The target is dihydrodipicolinate reductase from Enterobacterales, an enzyme of bacterial lysine biosynthesis; the sequence shown may be only one domain of it.

Target sequence: MELAGKVKTANGYAHVSVEASFSRSVHGEQVEFLVTRSMNDHHLVVTHKLSGRMVCPIDFLATALEGAELAGRKALDSFLFGVGEKRFIDAVSRSTAS

The binder is an antibody Fv, a heavy-chain variable domain paired with a light-chain variable domain. Residues are numbered sequentially along each chain as shown, not by an antibody scheme.

Starting binder sequence: VH: EVQLQQSGVELVRAGSSVKMSCKASGYTFTDYRMNWVKQRPGQGLEWIGYNYPGNGETTYNEKFKGKTTLTVDKSSNTAYMQLRSLTSEDSAVYFCARSEYDDGNNYFDYWGQGTTLTVSS VL: DIQMTQIPSSLSASLGDRVSISCRASQDILDFVNWYQQKPDGTIKLLIYFAYELQSGVPSRFSGSGSGTDYSLTISNLEQEDIATYFCQQTAHKPWTFGGGTKLEIK

Computed backbone of the complex, before any changes:
């Protein structure tokens, strides 16, 4: 099932296909994420729902083997381990606070 | 006082190997990653990889994985980098630099003075 | 790999000037940008981390700004000791990558 959505870009909003959505605890906060596919190049990424910002890429083969949500969760887990959950929250809080 | 003291200038022949060192003092060696960075003359910086002495983790930039071996000796608080099959492209200054392990604080807060490697034919 | 494009590659300025150095990432790096100073003798030190945070012991005339893909280092009230090459670095995604550097000279 494919869902259409929008993400924030430098030039406004761009259209994407929402392949999954999920929440995850990040540094003690429940944060909403999407798995989005660009309509231009079909790239899959984890997107921070509230800000519309790209977080990390998702391997296409992993999506085909495991489904969009699980592949997205694993990619996000790896990303957060690498940069730190507190730092991530600080970065996305700046973008959503306007 | 945190200090990273690197081994001295290396002049070596192409095709050989070299092993350089970075001795840490002034902090708990096992609490921090030790990174290595390459700087060729007149060019920018390239991250090579790191060891984390606390758990033995080693991570490489894929570009350097076949060229380098990163090791640590916890008893002497020393990190080592070995470069193999040397060519002129390996002539550079090599830095060690520490970074925190916790919270993904991946900035390099202290740097060694650099080791200059010159590879001759 | 994330490309970090640093501009300008060199600049010349006068004592007391305010200068800015730009660093653009090939994708959103979520403020995971560090700035380093390399003095003429080759020694390197951290100035700014996480885009905005001033490292202990670094003068407050250094500051960082930006978000997303576009980040800057600003040096206000330029001093003789600021003669150096400056590098940005992203640490959002491995391999961690540096900008090409900006050589600052005082005329």
């Amino acid at each position: 099932m494919e869902l259409a959505g929008k993400v924030k870009t430098a030039n406004g909003y761009a259209h994407v296909s929402v392949e999954a959505s999920f929440s995850r605890s990040v540094h003690g906060e429940q944060v909403e994420f999407l798995v989005t596919r660009s309509m231009n190049d079909h790239h899959l990424v984890v997107t921070h729902k509230l800000s519309g910002r790209m977080v990390c890429p998702i391997d296409f083969l992993a999506t085909a083997l495991e489904g969009a949500e699980l592949a997205g969760r694993k990619a996000l887990d790896s990303f957060l381990f690498g940069v730190g959950e507190k730092r991530f929250i600080d970065a996305v809080s700046r973008s959503t606070a306007s | 006082e945190v200090q990273l003291q690197q081994s001295g200038v290396e002049l070596v022949r192409a095709g050989s190997s070299v092993k350089m060192s970075c001795k840490a003092s002034g902090y708990t060696f096992t609490d921090y990653r030790m990174n290595w960075v390459k700087q060729r003359p007149g060019q920018g910086l390239e991250w090579i990889g790191y060891n984390y002495p606390g758990n033995g983790e080693t991570t490489y930039n894929e570009k350097f994985k076949g060229k380098t071996t990163l090791t640590v000796d916890k008893s002497s608080n020393t990190a080592y980098m070995q470069l193999r099959s040397l060519t002129s492209e390996d002539s550079a200054v090599y830095f060690c630099a520490r970074s925190e392990y916790d919270d993904g604080n991946n900035y390099f807060d202290y740097w060694g003075q650099g080791t200059t490697l010159t590879v001759s034919s | 790999d994330i490309q970090m494009t640093q501009i300008p590659s060199s600049l010349s300025a006068s004592l007391g000037d305010r200068v800015s150095i730009s660093c653009r990432a090939s994708q959103d790096i979520l403020d995971f940008v560090n700035w380093y100073q390399q003095k003429p003798d080759g020694t390197i030190k951290l100035l700014i981390y996480f885009a905005y945070e001033l490292q202990s012991g670094v003068p407050s005339r250094f500051s960082g700004s930006g978000s997303g893909t576009d980040y800057s280092l600003t040096i206000s009230n330029l001093e003789q000791e600021d003669i150096a090459t400056y590098f940005c670095q992203q640490t959002a995604h491995k391999p961690w990558t540096f900008g090409g550097g900006t050589k600052l000279e005082i005329k």

The starting design sits on a patch built mainly from two target helices, with nearby loops at the edge. The patch mixes greasy residues (V55, F79, V83, F88, A91) with three arginines (R53, R87, R94). Most of the contact comes from the light chain. In CDR-L1, Q27 packs against target M54, D28 forms a salt bridge with R53, L30 lies against V55, F79 and F88, D31 pairs with R94, and F32 covers V83 and R87. In CDR-L2, F50 and Y52 lean on the arginine side of the patch, while H93 of CDR-L3 meets C56 and F79. The heavy chain adds two hydrogen bonds from CDR-H3: N105 to R87, and the N106 side chain to the backbone of G82.

Every structure and every verdict below is computed by a model that predicts structures and judges the interface; nothing has been measured in a laboratory. Each mutant is compared with the parent sequence, meaning the best design so far.

The first mutant carries light-chain F32→S, in CDR-L1. In the parent sequence, F32 packs on target V83 and R87. This mutation is computed to be unfavorable, so the parent sequence stays as it is. The model finds no reliable placement for S32. A likely reason is that serine, small and polar, cannot replace the greasy surface of the ring.

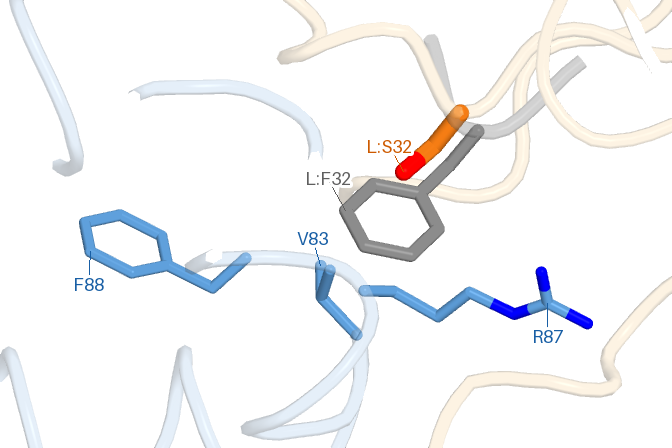
Light-chain F32→S near target V83, R87 and F88, with the old side chain in gray, the new one in orange and the target's residues in blue. Throughout, dashed lines are the polar contacts of just the one model drawn; a bond that most other predictions lack is treated as absent in the text.

The next mutant combines heavy-chain N106→H/Y107→W with light-chain D28→T/F50→L. Before the change, N106 bonds to the backbone of target G82, D28 pairs with R53, and F50 packs on R87, D90 and R94; Y107 has no steady contact. The mutant is predicted to bind much more weakly and is dropped. None of the four new residues is placed with confidence. Threonine has no charge to offer R53, which may contribute, but the four mutations cannot be separated.

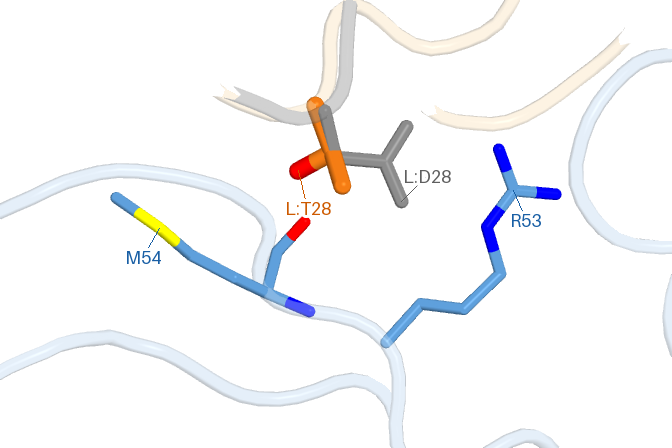
Light-chain D28→T, from the four-mutation variant laid onto the earlier design's pose, beside target R53 and M54.

Heavy-chain D103→E comes next, in CDR-H3. D103 makes only slight contact with target V83, G84 and R87. With glutamate here, the modelled interface improves, and E103 is carried forward into the parent sequence. The new side chain packs on G84. Glutamate keeps the negative charge but is longer, so the gain probably reflects better reach.

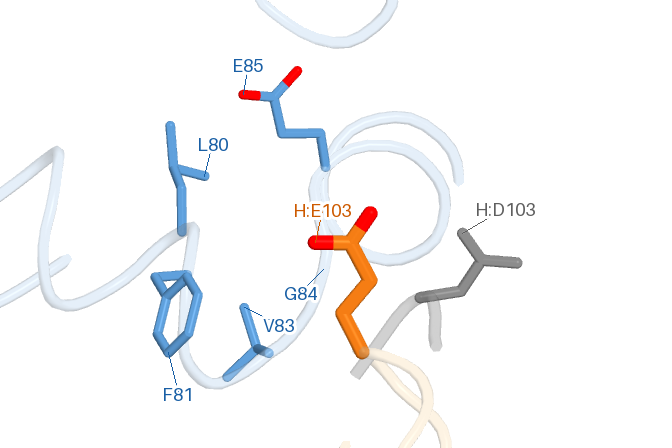
Heavy-chain D103→E near target L80, F81, V83, G84 and E85.

Light-chain F50→W swaps one aromatic residue for a larger one in CDR-L2. F50 packs on target R87, D90 and R94. The mutation is computed to be strongly unfavorable, and F50 stays. W50 has no trustworthy position in the model. Tryptophan's extra bulk may be more than this spot can hold.

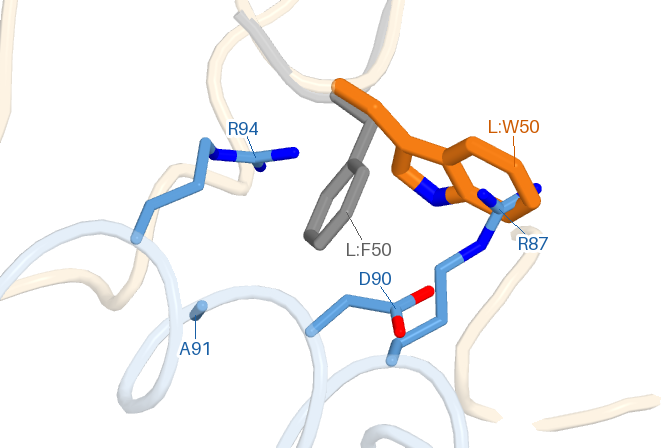
Light-chain F50→W, laid onto the earlier design's pose, with target R87, D90, A91 and R94.

Light-chain L30→F lies in CDR-L1, where the leucine of the current parent sequence packs on target F79 and F88. This mutant is predicted to bind more tightly, and F30 joins the parent sequence. The phenylalanine now packs on R53, M54, V55, F88 and V92, while light-chain Q27 loses its contact with M54. The larger aromatic side chain probably covers more of the greasy patch than leucine does.

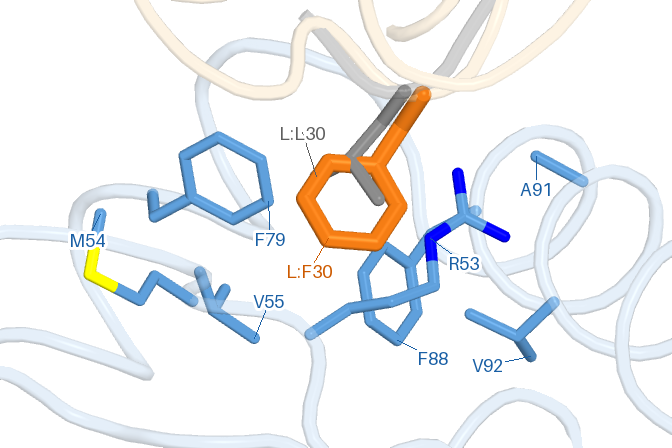
Light-chain L30→F among target R53, M54, V55, F79, F88, A91 and V92.

In light-chain Y49→Q, the changed residue belongs to the framework and only grazes target R87. The mutant is predicted to bind about as well as its parent sequence, which is kept unchanged. Q49 also only grazes R87, though light-chain E53 now forms a salt bridge with that arginine. An even result is unsurprising for a residue that contributes so little contact, either before or after.

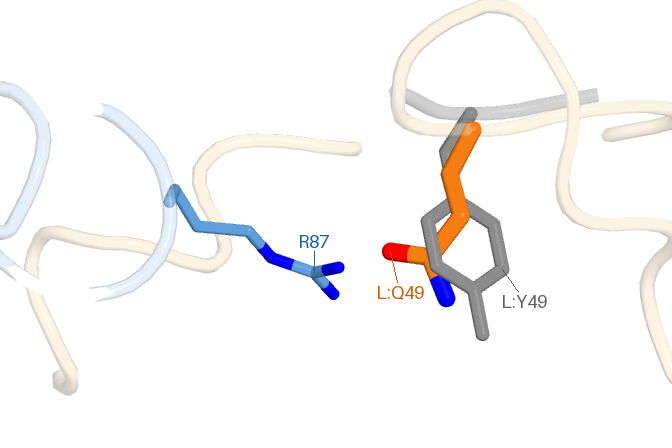
Light-chain Y49→Q beside target R87.

Light-chain F32→S returns, this time in a parent sequence that contains E103 and F30. F32 again packs on target V83 and R87. The outcome is a tie, and the parent sequence keeps F32. S32 has only slight contact with V83. Elsewhere, F30 gains F79 and A91, and light-chain E53 pairs with R87, but heavy-chain G104 loses its backbone hydrogen bonds to V83 and R87, and N105 loses its bond to R87. These gains and losses may roughly cancel. The same mutation was unfavorable in the starting design, so its cost seems to depend on the surrounding residues.

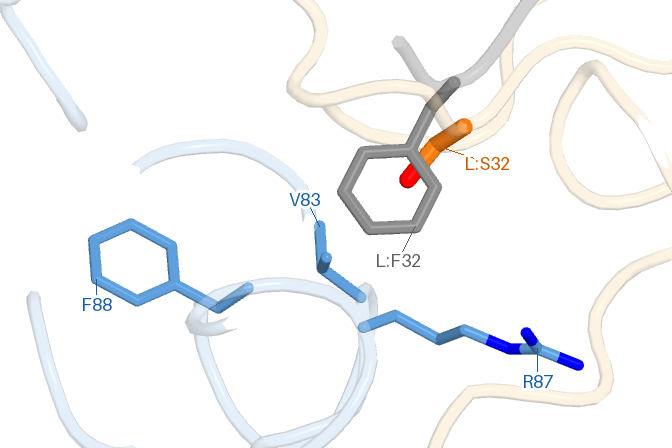
Light-chain F32→S in the updated parent sequence, with target V83, R87 and F88.

Light-chain F32→R puts a long, positively charged side chain at the same position, again replacing the contacts with target V83 and R87. The modelled interface deteriorates badly, and F32 remains. No dependable pose emerges for R32. Since R87 is also positive, repulsion between like charges is a plausible part of the problem.

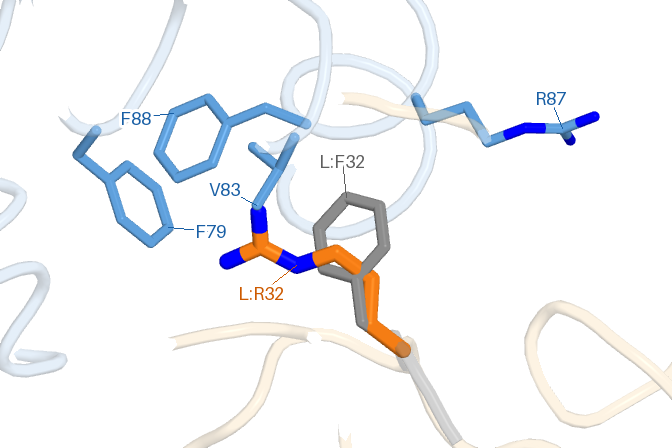
Light-chain F32→R, laid onto the earlier design's pose, near target F79, V83, R87 and F88.

A four-part mutant follows: heavy-chain E103→D/G104→D with light-chain D28→E/F30→L. In the parent sequence, E103 packs on target F81, the G104 backbone bonds to V83 and R87, D28 pairs with R53, and F30 packs on R53, M54, V55, F88 and V92. The combination is computed to be strongly unfavorable and is discarded. None of the new residues is confidently placed. Two of the mutations, E103→D and F30→L, undo earlier favorable steps, but the result cannot be assigned to any one of the four.

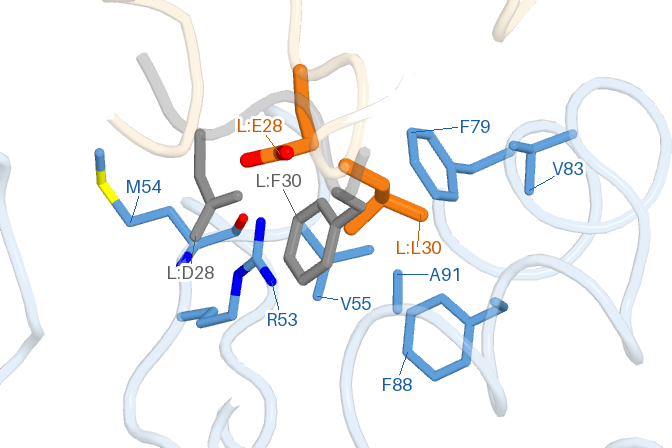
Light-chain F30→L and D28→E with target R53, M54, V55, F79, V83, F88 and A91.

The next mutant changes four light-chain residues: F32→S/V33→F/Y49→Q/Y52→R. F32 packs on target V83 and R87, V33 has no steady contact, Y49 grazes R87, and Y52 packs on R94. Together they are predicted to bind more tightly, and all four enter the parent sequence. S32 grazes V83, while F33 and Q49 make no steady contact. R52 still packs on R94 despite the like charges. F30 gains F79 and A91, and E53 pairs with R87; the heavy-chain bonds from G104 to V83 and R87, and from N105 to R87, disappear. The same gains and losses accompanied F32→S alone, which only tied, so they do not explain the improvement. Y49→Q alone also tied. That leaves V33→F, Y52→R or the combination as possible sources, and the contacts do not decide among them.

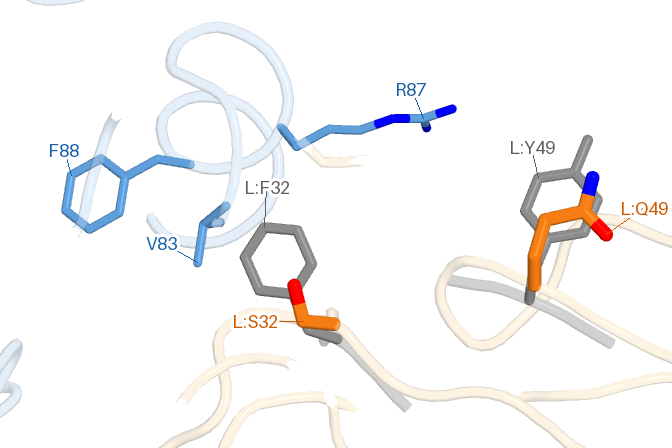
Light-chain F32→S and Y49→Q, from the four-mutation variant, near target V83, R87 and F88.

Light-chain S32→R tests arginine at position 32 in the new parent sequence, where S32 only grazes target V83. This mutant is predicted to bind much more weakly, and S32 stays. R32 does find partners: it hydrogen-bonds to the backbone of V55 and packs on F79, and light-chain F50 gains V83. But the whole pose shifts, and heavy-chain N106 loses G82, F30 loses M54, and D31 loses its packing on A91. The new contacts probably do not repay those losses.

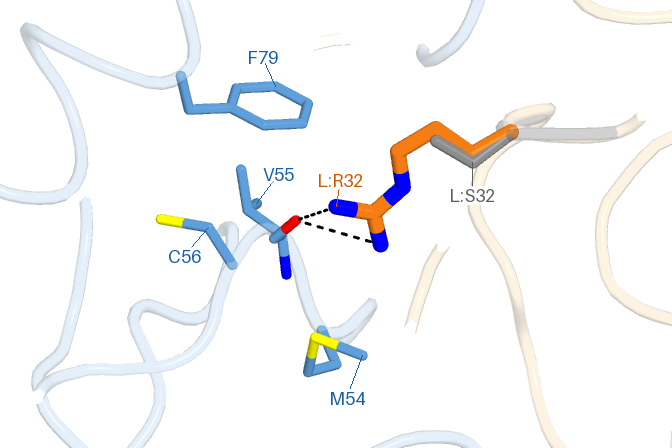
Light-chain S32→R near target M54, V55, C56 and F79, with the old binder laid onto the new pose.

Light-chain F30→I replaces the aromatic ring with a smaller, branched greasy side chain. F30 now packs on target R53, M54, V55, F79, F88, A91 and V92. The mutation is computed to be strongly unfavorable, so F30 is retained. I30 keeps only F79, F88 and V92. F50 gains V83, and H93 gains C56 and a hydrogen bond to the V55 backbone, yet these do not rescue the mutant. Isoleucine is likely too small to cover the same surface.

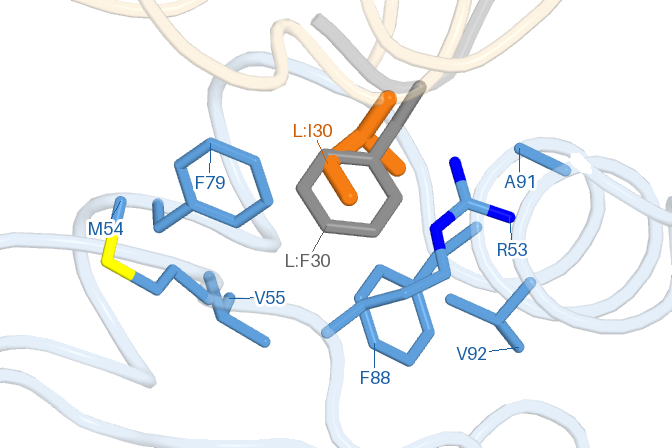
Light-chain F30→I among target R53, M54, V55, F79, F88, A91 and V92.

Light-chain D31→I removes a negative charge. D31 packs on target A91 and forms a salt bridge with R94. Here the modelled interface deteriorates sharply, and D31 stays. I31 packs on R87 and A91, but the pose shifts. Heavy-chain D102 gains F81, N105 gains G82, and the F30 backbone bonds to R53; in exchange, N106 loses its bond to G82, and F30 loses M54 and V55. Isoleucine cannot form a salt bridge with R94, which probably accounts for part of the loss.

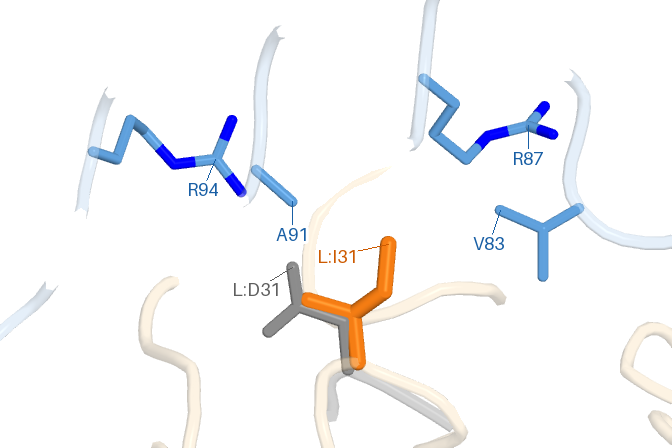
Light-chain D31→I near target V83, R87, A91 and R94, with the old binder laid onto the new pose.

Light-chain H93→V is in CDR-L3, where H93 packs on target F79. The mutant is predicted to bind more weakly, though the drop is less severe than the previous one, and H93 remains. V93 still packs on F79, so that contact does not explain the loss. Heavy-chain G104 gains a backbone bond with F81, but E103 now lies close to target E85. Repulsion between these two negative charges may contribute.

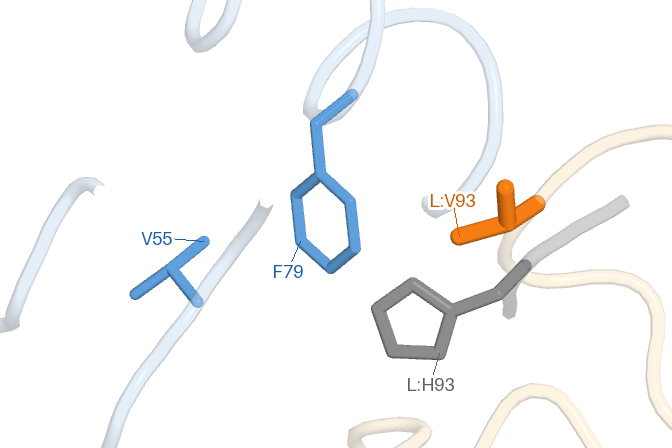
Light-chain H93→V with target V55 and F79.

Light-chain S32→A is a small change at a position that only grazes target V83. It leaves the prediction essentially level, and the parent sequence keeps S32. A32 has no steady contact with the target. Serine's hydroxyl therefore seems to matter little here.

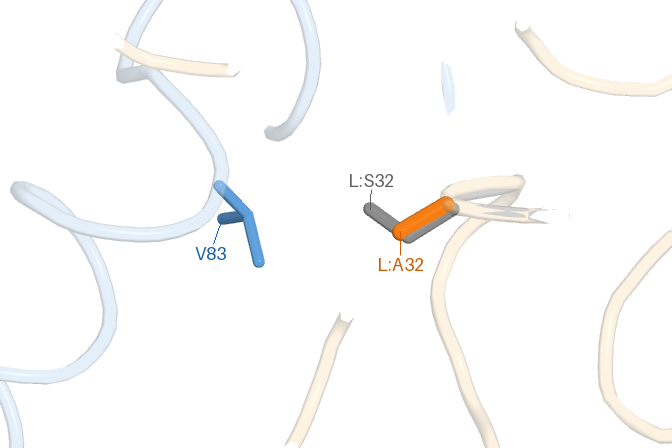
Light-chain S32→A beside target V83.

Another four-part mutant joins heavy-chain G104→P to light-chain F30→Y/D31→F/H93→Y. In the parent sequence, G104 makes a backbone-to-backbone hydrogen bond with target G82, F30 covers its seven residues from R53 to V92, D31 packs on A91 and pairs with R94, and H93 packs on F79. This combination is computed to be strongly unfavorable and goes no further. The model places none of the four replacements reliably. Phenylalanine at 31 gives up the charge that pairs with R94, but the individual costs remain unknown.

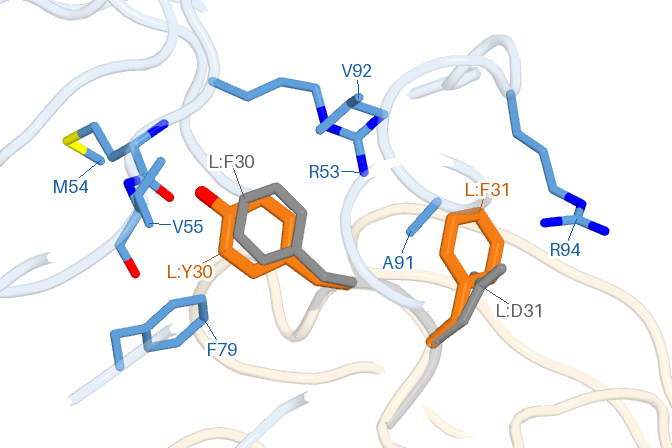
Light-chain F30→Y and D31→F, laid onto the earlier design's pose, with target R53, M54, V55, F79, A91, V92 and R94.

Light-chain F30→L on its own puts the original leucine back into the current parent sequence, in place of the ring that packs on target R53, M54, V55, F79, F88, A91 and V92. The mutant is predicted to bind much more weakly, and F30 stays. L30 keeps V55, F79, F88 and A91 but gives up R53, M54 and V92. As with isoleucine, the smaller side chain probably covers too little.

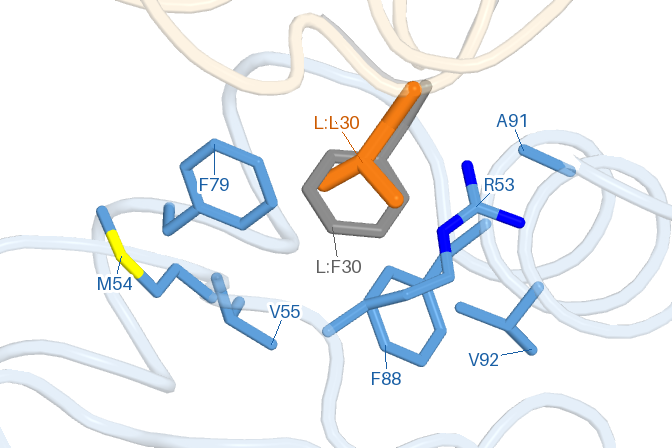
Light-chain F30→L among target R53, M54, V55, F79, F88, A91 and V92.

Light-chain D31→W replaces the small acid with a large, neutral aromatic residue. D31 packs on target A91 and pairs with R94. The modelled interface deteriorates severely, and D31 is kept. W31 cannot be placed with confidence. Tryptophan offers R94 no negative charge, and its bulk may add to the difficulty.

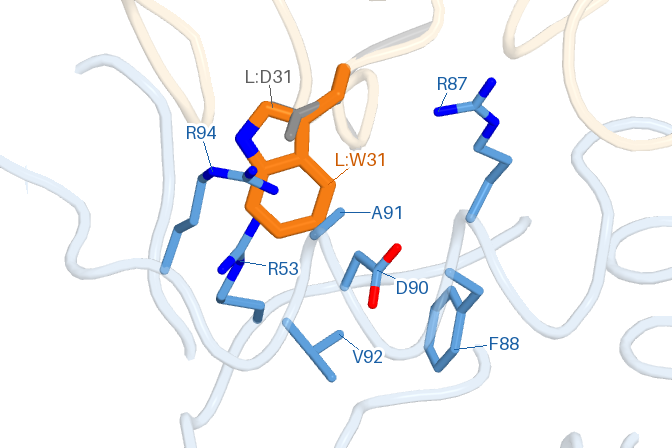
Light-chain D31→W, laid onto the earlier design's pose, near target R53, R87, F88, D90, A91, V92 and R94.

The best design is therefore the parent sequence as it now stands: the starting binder with heavy-chain D103→E and light-chain L30→F/F32→S/V33→F/Y49→Q/Y52→R. It is predicted to bind much more tightly than the starting design, and its modelled interface is confident.

Final binder sequence: VH: EVQLQQSGVELVRAGSSVKMSCKASGYTFTDYRMNWVKQRPGQGLEWIGYNYPGNGETTYNEKFKGKTTLTVDKSSNTAYMQLRSLTSEDSAVYFCARSEYDEGNNYFDYWGQGTTLTVSS VL: DIQMTQIPSSLSASLGDRVSISCRASQDIFDSFNWYQQKPDGTIKLLIQFARELQSGVPSRFSGSGSGTDYSLTISNLEQEDIATYFCQQTAHKPWTFGGGTKLEIK

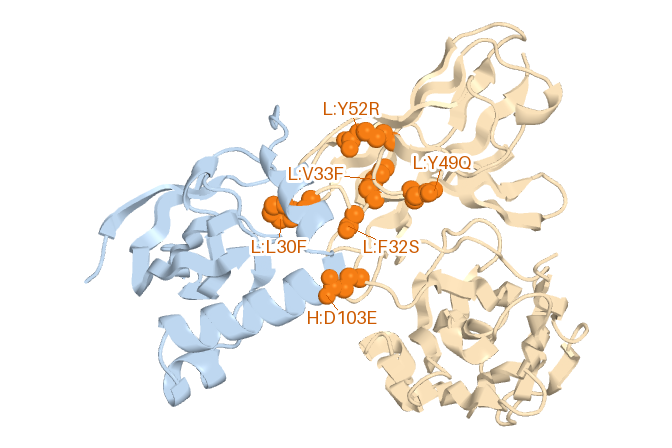
The whole final complex, with the target in pale blue, the binder in pale orange and the side chains that differ from the start as orange spheres.

What does this target want from a binder? The predictions favor a large aromatic side chain at the center of the greasy patch, with acids placed to meet the arginines around it. Light-chain position 30 is the clearest case: phenylalanine improves on leucine, and both leucine and isoleucine lose badly when they replace it. Tyrosine there appears only in a losing combination, so it remains unresolved.

Light-chain position 31 favors aspartate, which pairs with target R94; isoleucine and tryptophan each fail alone. D28 pairs with R53 and E53 with R87, and both are sensible to keep, although D28 was changed only in losing combinations and E53 never was. Position 50 favors phenylalanine over tryptophan, with leucine untested alone, and position 93 favors histidine over valine.

Light-chain position 32 is more forgiving. Serine and alanine are level in the later design, although serine was unfavorable at the start, and arginine fails in both backgrounds where it appears. Glutamine at 49 is tolerated. The benefit that arrived with F33 and R52 cannot be divided between them, so R52 is no general license to put positive charge near R94.

On the heavy chain, the predictions favor glutamate over aspartate at 103. G104 and N106 supply hydrogen bonds to the target's G82 and are reasonable to keep, but their replacements were tried only in combinations. The main things to avoid are shrinking the ring at light-chain 30, removing the acid at 31, enlarging the ring at 50, and placing arginine at 32.